A minibinder against a Micrococcales MaoC family dehydratase

The binder covered a surface of the target, a MaoC family dehydratase from Micrococcales, where a largely hydrophobic patch of helices lay beside an arginine-rich strand. All structures and effects on binding described here were computed by a predictive model, and none was measured at the bench.

Target sequence: MTAPQHVELVERRLGPVAPQDMALMAEVLEDPNPIHLDVEAVKAMALGDRLINQGPTNLGYVIDMLQANFPGLRLNRLRARFLSNVCDGDEVVAGGRVDEAGAEGMVKCTVWLDVIGGNRAIEGTATLTPAV

Starting binder: MKKIVAAPSGDLFSAASLRKLKPLFKSVADIEDDDEKKSAFKKALRNAKNMTPSEKSFAAIMFKMIMSGGDSDDFDFDADDYDDDEE

Predicted complex (target, then binder):
């Protein structure tokens, strides 16, 4: 069946992104970059006036969406382009569509992360394979 | 889904899942040499018996992104780079 071939994945809506979540991720990642913790640092670097979410966390929203859609598969390849920041107070939607599904259970997807009322933060592709 | 705190267990961002990640990143935080740091991280990931394949993929991707310095617009993760072939 090829007509609905780019089957849309079930979206994951997350947020609003909050300072306490960014502080937790800074602790977990051992990444004390002040743009995630201190709005004055963001302003001093001319990056705006809201805390900026960690790039790894933004990718994590996409991976979490993929895990929810394909609980029996594991991520084999992930290619992504970072297009804009996700900031304090933003809500995001991780989504995607199936581009290819192989007989052996391999799935290739286009994926994205969008800020609601804003810009696309991430676009990319993922290959998932059976965990065996 | 309401607030993040109420997320079901097994979520990659659950408190339980994030607490599994912290020891991995802490174990390599002070290593300066990139090759040594990656080797140590792969070993720590192999020894993390309480993590699902998805949690391990998540950890590896976050590590790769941290190692890149975060200034590249392009990211490319291949699970084979984190294949454990040390015995």
């Amino acid at each position: 069946m090829t007509a609905p071939q780019h089957v849309e994945l079930v979206e994951r809506r997350l947020g609003p992104v909050a300072p306490q979540d960014m502080a937790l991720m800074a602790e977990v990642l051992e990444d004390p970059n002040p743009i995630h913790l201190d709005v004055e640092a963001v302003k001093a670097m001319a990056l705006g006036d809201r805390l900026i979410n960690q790039g790894p966390t933004n990718l994590g929203y996409v991976i979490d969406m993929l895990q929810a859609n394909f609980p029996g598969l594991r991520l084999n390849r992930l290619r992504a382009r970072f297009l804009s920041n996700v900031c304090d107070g933003d809500e995001v939607v991780a989504g995607g569509r199936v581009d290819e599904a192989g007989a052996e259970g391999m799935v290739k997807c286009t994926v994205w992360l969008d800020v609601i009322g804003g810009n696309r933060a991430i676009e990319g592709t993922a290959t998932l394979t059976p965990a065996v | 889904m309401k607030k993040i705190v109420a997320a079901p267990s097994g979520d990659l961002f659950s408190a339980a899942s994030l607490r599994k990640l912290k020891p991995l990143f802490k174990s390599v935080a002070d290593i300066e040499d990139d090759d040594e740091k990656k080797s140590a991280f792969k070993k720590a990931l192999r020894n993390a018996k309480n993590m699902t394949p998805s949690e391990k993929s998540f950890a590896a991707i976050m590590f790769k992104m941290i190692m890149s310095g975060g200034d590249s617009d392009d990211f490319d993760f291949d699970a084979d780079d984190y294949d454990d072939d040390e015995e």

Each variant was made from the parent, the best design up to that point. Substituted residues belong to the binder, and their contact partners to the target.

The first variant was Phe13Leu + Leu18Gly. Phe13, in a loop, rested on target Met25, Thr57, Gly60 and Tyr61, and Leu18, in helix 1, on Leu24 and Met25. It ranked level with the parent. Leu13 kept Gly60 and Tyr61 while Gly18 only grazed Val28, suggesting that the lost packing was dispensable.

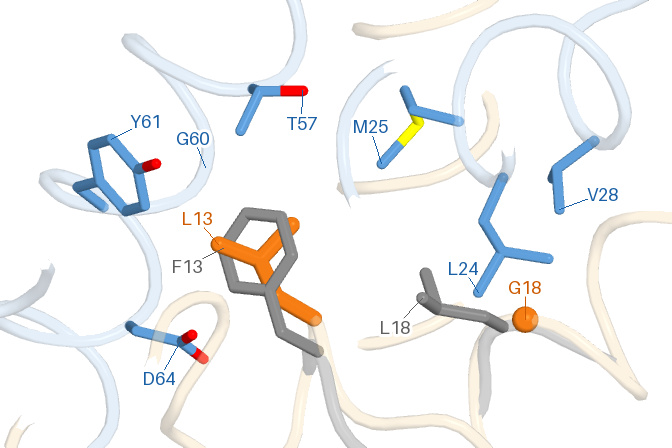
Phe13Leu + Leu18Gly near target Leu24, Met25, Gly60 and Tyr61, with old side chains gray, new ones orange and target residues blue. In every panel, a dashed line is a polar contact in that particular model; a bond that most other predictions lack is treated as absent in the text.

Ile66Val + Asp76Gln + Phe77Ile altered helix 3, where Ile66 touched target Leu29 and Asp31, and the binder's strand, where Asp76 formed salt bridges with Arg77 and Arg79, and Phe77 made backbone hydrogen bonds with Arg77 and Leu78. The variant ranked worse. Val66 kept only Leu29, Ile77 kept only the Leu78 bond, and neutral Gln76 lost the salt bridges. Any of these losses could have contributed.

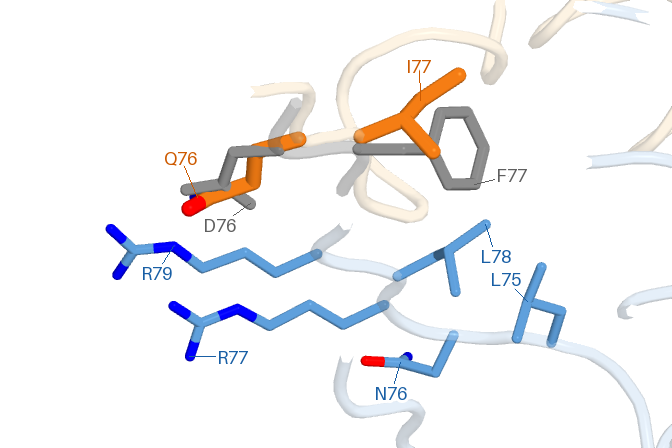
Asp76Gln + Phe77Ile beside target Arg77, Leu78 and Arg79.

Lys22His + Pro53Asp replaced a helix 1 lysine that paired with target Glu27 and touched Val28, and a helix 3 proline that brushed Arg74. The ranking held steady. His22 kept the packing and hydrogen-bonded to Glu30 and the Glu27 backbone, perhaps offsetting the lost salt bridge. Asp53 just reached Ala131.

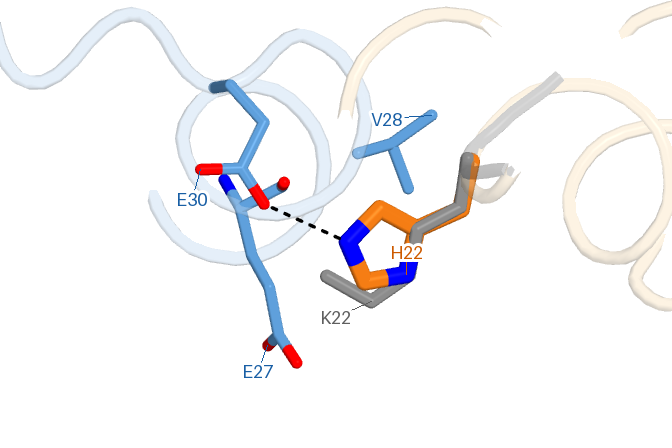
Lys22His with target Glu27, Val28 and Glu30.

Phe58Leu removed a helix 3 ring that lay over target Gly60. It ranked about the same. Leu58 only skimmed Gly60 and Ile63, so the ring appeared unnecessary.

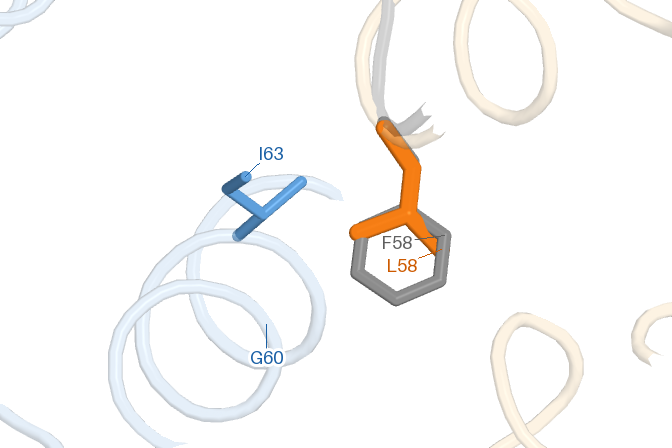
Phe58Leu facing target Gly60 and Ile63.

Ile4Phe enlarged a loop residue that had no lasting target contact. The rank was essentially unchanged, plausibly because Phe4 found no partner either.

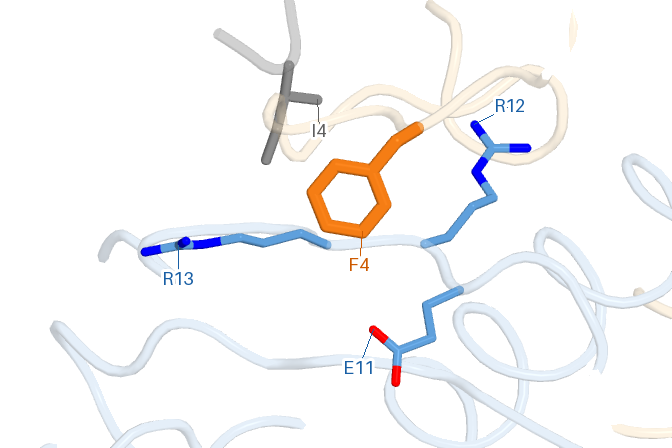
Ile4Phe with target Glu11, Arg12 and Arg13, the old binder overlaid on the new pose.

Pro53Ser + Phe58Tyr revisited the helix 3 residues next to target Arg74 and Gly60, and ranked alongside the parent. Ser53 still hardly met Arg74, while Tyr58 hydrogen-bonded to the Pro56 backbone and lay against Gly60 and Ile63. Losses elsewhere may have cancelled this, as binder Leu12 gave up its bond to Asp64 and binder Asp78 its salt bridge with Arg77.

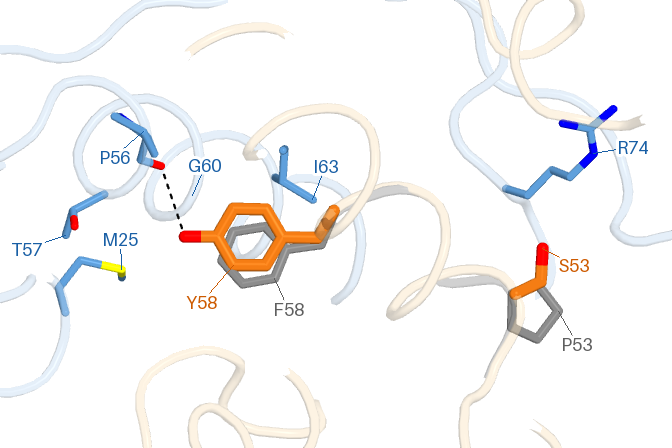
Pro53Ser + Phe58Tyr with target Pro56, Gly60, Ile63 and Arg74.

Asp74Tyr + Phe77Asp changed two strand residues, one salt-bridged to target Arg81 and the other bonded through its backbone to Arg77 and Leu78. This ranked worse. Both new residues made only glancing contacts, and binder Asp78 lost its salt bridge too. Aspartate is a poor strand former, which may have loosened the pairing, although the substitutions were not separated.

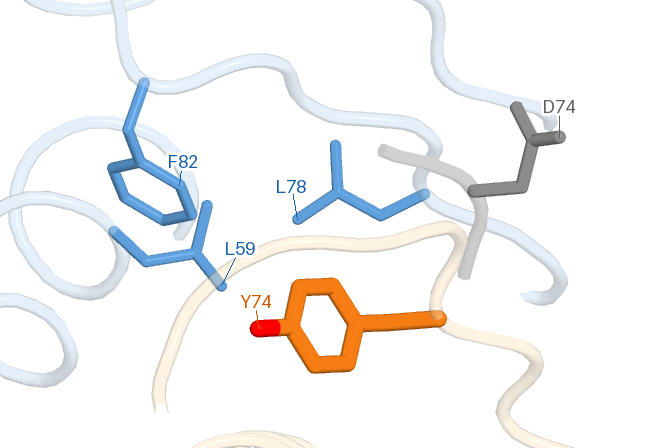
Asp74Tyr with target Leu59, Leu78 and Phe82, the old binder overlaid on the new pose.

Next came Asp11Asn + Phe25Tyr + Phe77Leu. Loop residue Asp11 sat near the like charge of target Asp64, Phe25 in helix 1 touched Leu29, and Phe77 paired with the target strand. The combination ranked worse. Asn11 removed the charge conflict, but Tyr25 shifted to Val28, Leu77 lost the Arg77 bond, and binder Leu12 lost its bond to Asp64. These disturbances may have outweighed any relief.

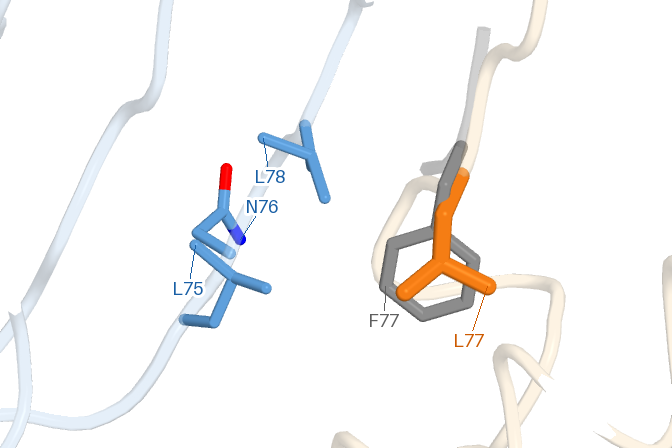
Phe77Leu near target Leu75, Asn76 and Leu78.

Leu21Tyr replaced a helix 1 leucine that leaned on target Val28. It ranked better and became the parent. Tyr21 scarcely touched Val28, so its own contacts did not explain the gain. Binder Phe58 now reached Pro56, possibly reflecting a change in how the helices sat.

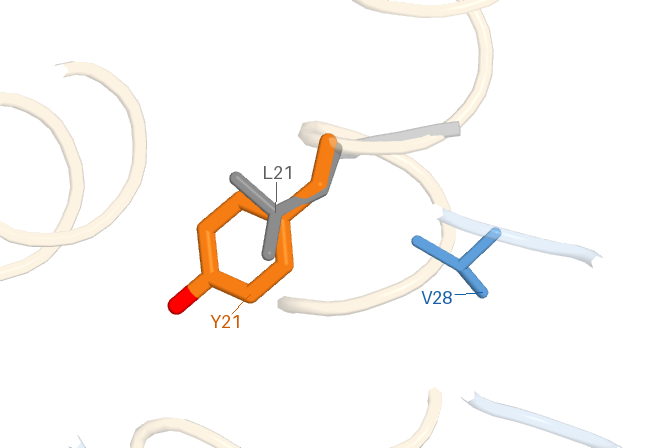
Leu21Tyr beside target Val28.

In Lys26Ile + Asp73Glu, the helix 1 lysine had grazed target Glu30, and the loop aspartate had shared a backbone hydrogen bond with Phe82. The variant matched the parent's rank. Ile26 settled against Glu30, while binder Ile66 lost Leu29. Glu73 kept the bond, as expected for a main-chain interaction.

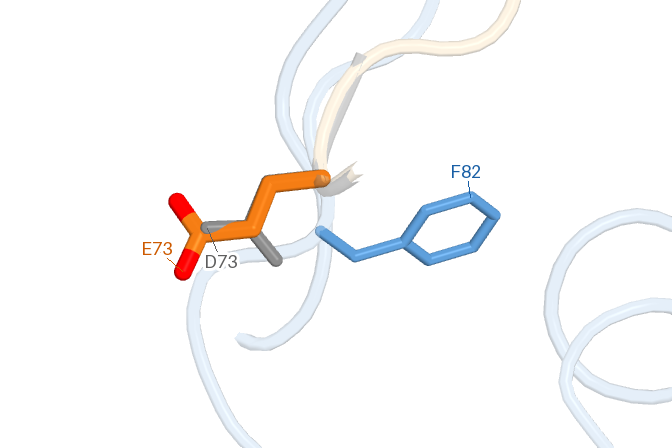
Asp73Glu beside target Phe82.

Asp74Lys reversed a strand charge that, in this parent, only brushed target Ala80 and Arg81. There was no clear change in rank. Lys74 stayed equally detached, probably sparing it much repulsion from the arginine.

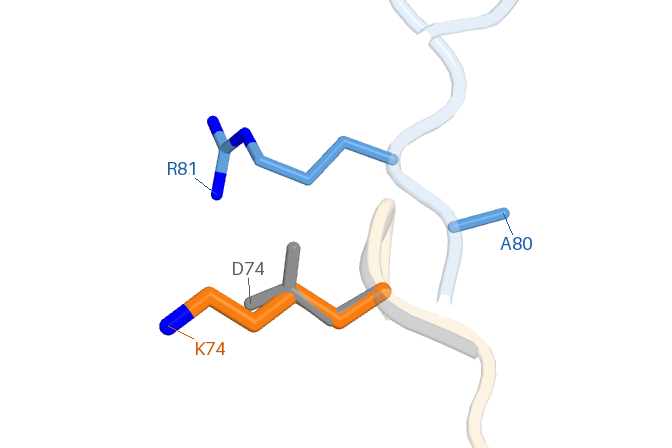
Asp74Lys near target Ala80 and Arg81.

Ile4Phe + Phe13Leu + Phe75Ile followed. Ile4 now touched target Asn69, Phe13 held its original patch, and Phe75, in the strand, touched Leu59 and paired with the Ala80 backbone. The variant ranked better, and all three were carried forward. Phe4 had no stable partner and Leu13 lost Met25, while Ile75 kept its predecessor's contacts and added packing against Ala80 and Phe82. Branched isoleucine suits a strand, and the other substitutions had appeared in neutral variants, but Phe75Ile was never tested alone.

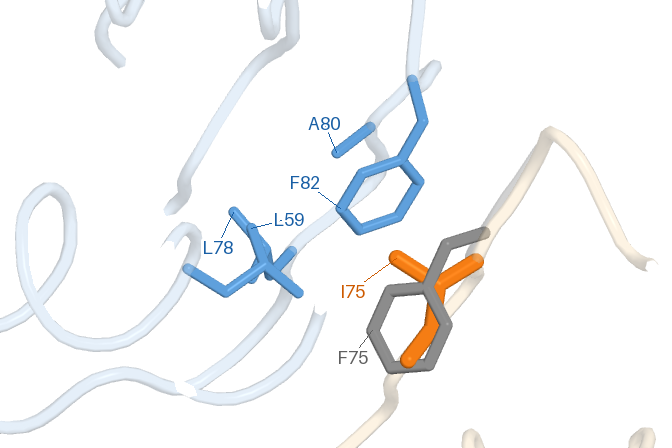
Phe75Ile among target Leu59, Leu78, Ala80 and Phe82.

Pro53Tyr + Ser54Asn altered helix 3, where Pro53 rested on target Arg74 and Ser54 hydrogen-bonded to Gln67. Ranking better, this became the parent. Tyr53 stayed on Arg74, and Asn54 kept the Gln67 bond while adding bonds to the backbones of Leu73 and Leu75. An amide can bridge more polar groups than a short hydroxyl, a plausible contribution, though neither substitution was isolated. The binder's early loop also gained contacts with Asp64 and Gln67.

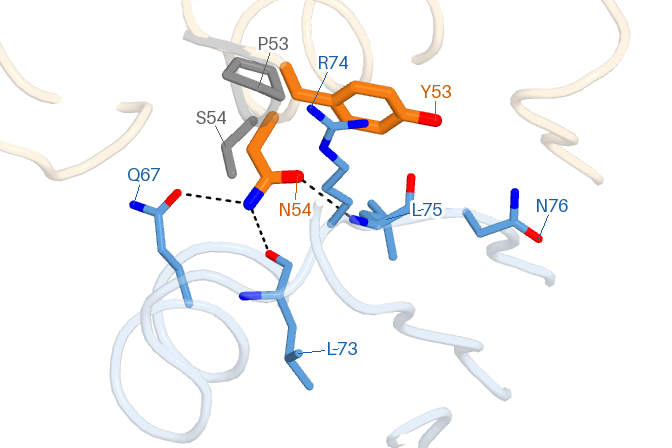
Pro53Tyr + Ser54Asn with target Gln67, Leu73, Arg74 and Leu75.

Met1Leu + Lys3Ser + Leu18Met changed two N-terminal residues that skimmed target Gln20, plus the leucine on Leu24. It ranked much like the parent. Leu1 and Ser3 had no lasting contacts, and Met18 spread across Leu24, Met25 and Val28, so extra packing there apparently counted for little.

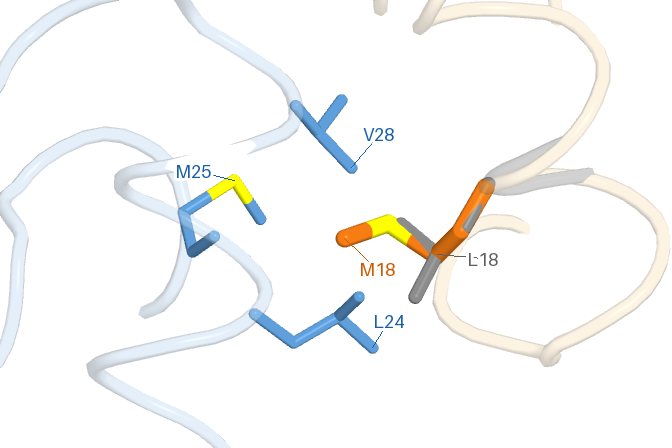
Leu18Met against target Leu24, Met25 and Val28.

Leu12Val + Phe58Leu shortened a loop residue lying on target Ile63 and Asp64 and removed the ring covering Pro56, Gly60 and Ile63. The ranking hardly moved. Val12 retained Ile63 and its backbone bond to Asp64, and Leu58 retained Gly60 and Ile63, which seemed to suffice.

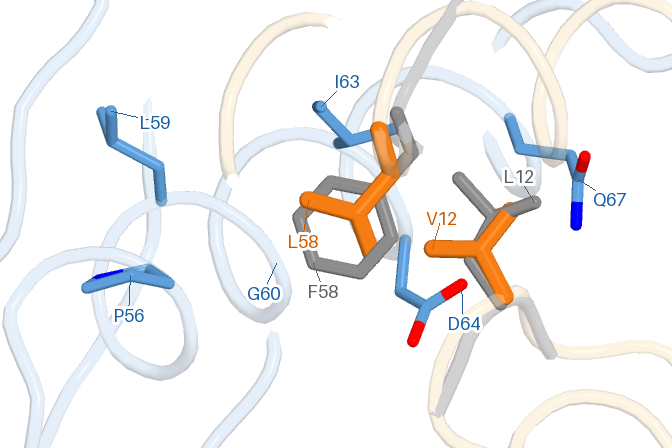
Leu12Val + Phe58Leu with target Pro56, Gly60, Ile63 and Asp64.

Leu12Gly + Leu13Phe + Phe77Trp replaced two leucines that packed along a target helix and bonded through their backbones to Asp64, together with the phenylalanine on Leu78. It ranked worse. Gly12 lost its packing, Phe13 stayed on Gly60 and Tyr61, and both Asp64 bonds vanished. Trp77 kept the Leu78 bond but lay against Leu75, Asn76 and Arg77. Flexible glycine may have loosened the loop, or the larger ring may have fitted poorly.

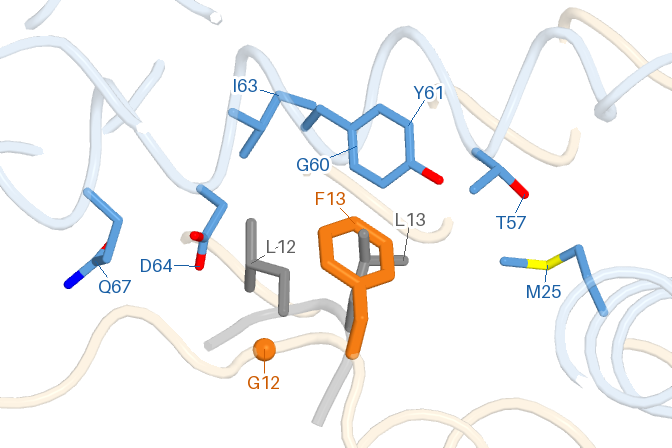
Leu12Gly + Leu13Phe near target Gly60, Tyr61, Ile63 and Asp64.

Lys3Ser alone removed a lysine in faint contact with target Gln20. The variant ranked about even, and Ser3 had no steady partner, consistent with a peripheral position.

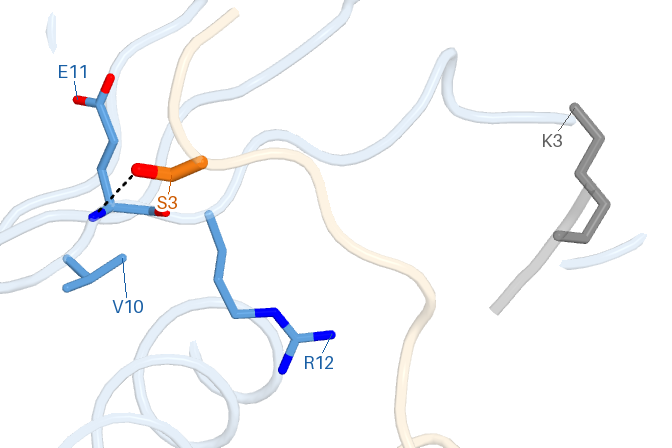
Lys3Ser with target Val10, Glu11 and Arg12, the old binder overlaid on the new pose.

Leu12Val + Leu18Met + Ile66Ala changed the leucines on target Ile63 and Leu24 and the isoleucine on Leu29 and Asp31. It ranked neither better nor worse. Val12 and Met18 behaved as before, while Ala66 lost contact. Either the isoleucine mattered little or the added methionine packing compensated.

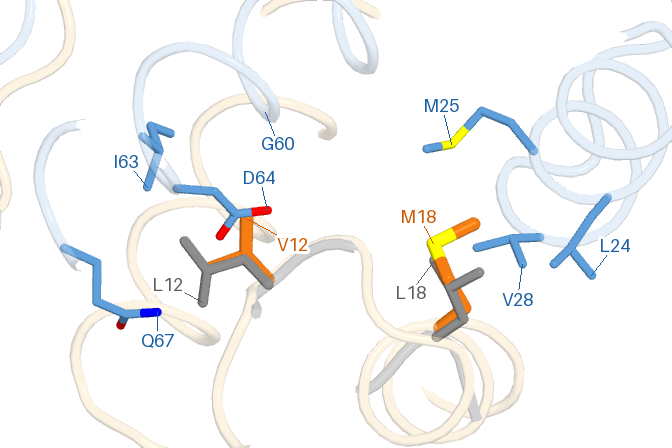
Leu12Val + Leu18Met with target Leu24, Met25, Val28, Ile63 and Asp64.

Lys3Ser + Ala7Phe changed the lysine near target Gln20 and a loop alanine with no regular partner. The rank stayed about the same. Ser3 grazed Asp21, and Phe7 lay on Leu14, a contact that apparently added little.

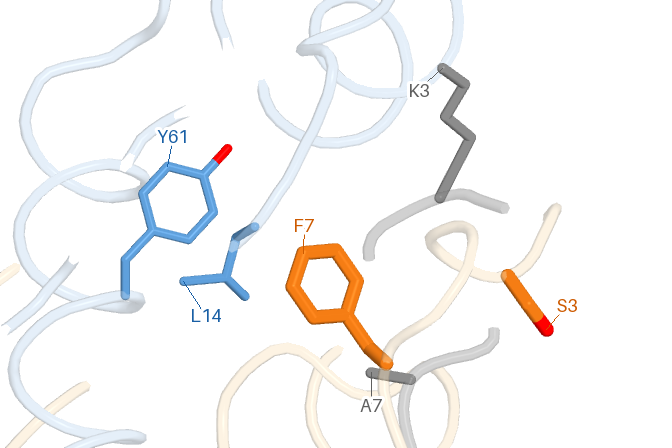
Lys3Ser + Ala7Phe with target Leu14 and Tyr61, the old binder overlaid on the new pose.

The best design carried Ile4Phe + Phe13Leu + Leu21Tyr + Pro53Tyr + Ser54Asn + Phe75Ile. It ranked far better than the start, and its interface was predicted with confidence.

Final binder: MKKFVAAPSGDLLSAASLRKYKPLFKSVADIEDDDEKKSAFKKALRNAKNMTYNEKSFAAIMFKMIMSGGDSDDIDFDADDYDDDEE

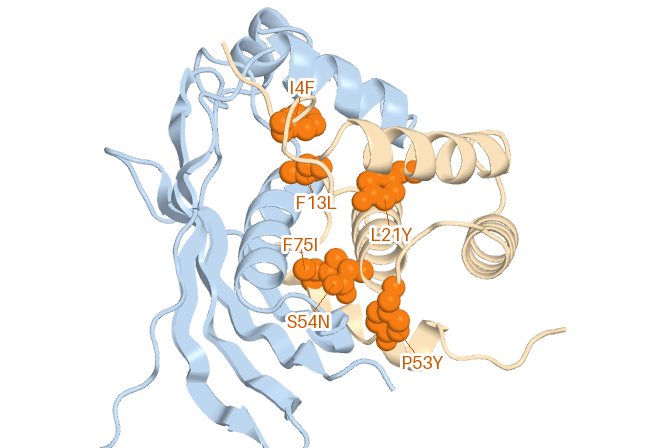
The final complex, with the target pale blue, the binder pale orange and side chains that differ from the start as orange spheres.

The predictions favored a binder strand paired with the target backbone from Asn76 to Phe82, with isoleucine at binder position 75, an aspartate at 76 facing the arginines, and phenylalanine at 77. In helix 3, they favored Tyr53 together with Asn54, whose amide linked target Gln67 to the neighboring backbone, and hydrophobic side chains at 58, 61, 62 and 65 over the patch around target Pro56. Binder positions 12 and 13 suited aliphatic residues with backbones bonded to target Asp64, and tyrosine was preferred at 21 for unclear reasons. Binder positions 3, 4 and 18 were tolerant.

The main thing to avoid was replacing binder Phe77, since every variant that did so ranked worse, though always with other substitutions present. Those companions, notably glycine at 12 and the loss of charge at 76, also remained suspect.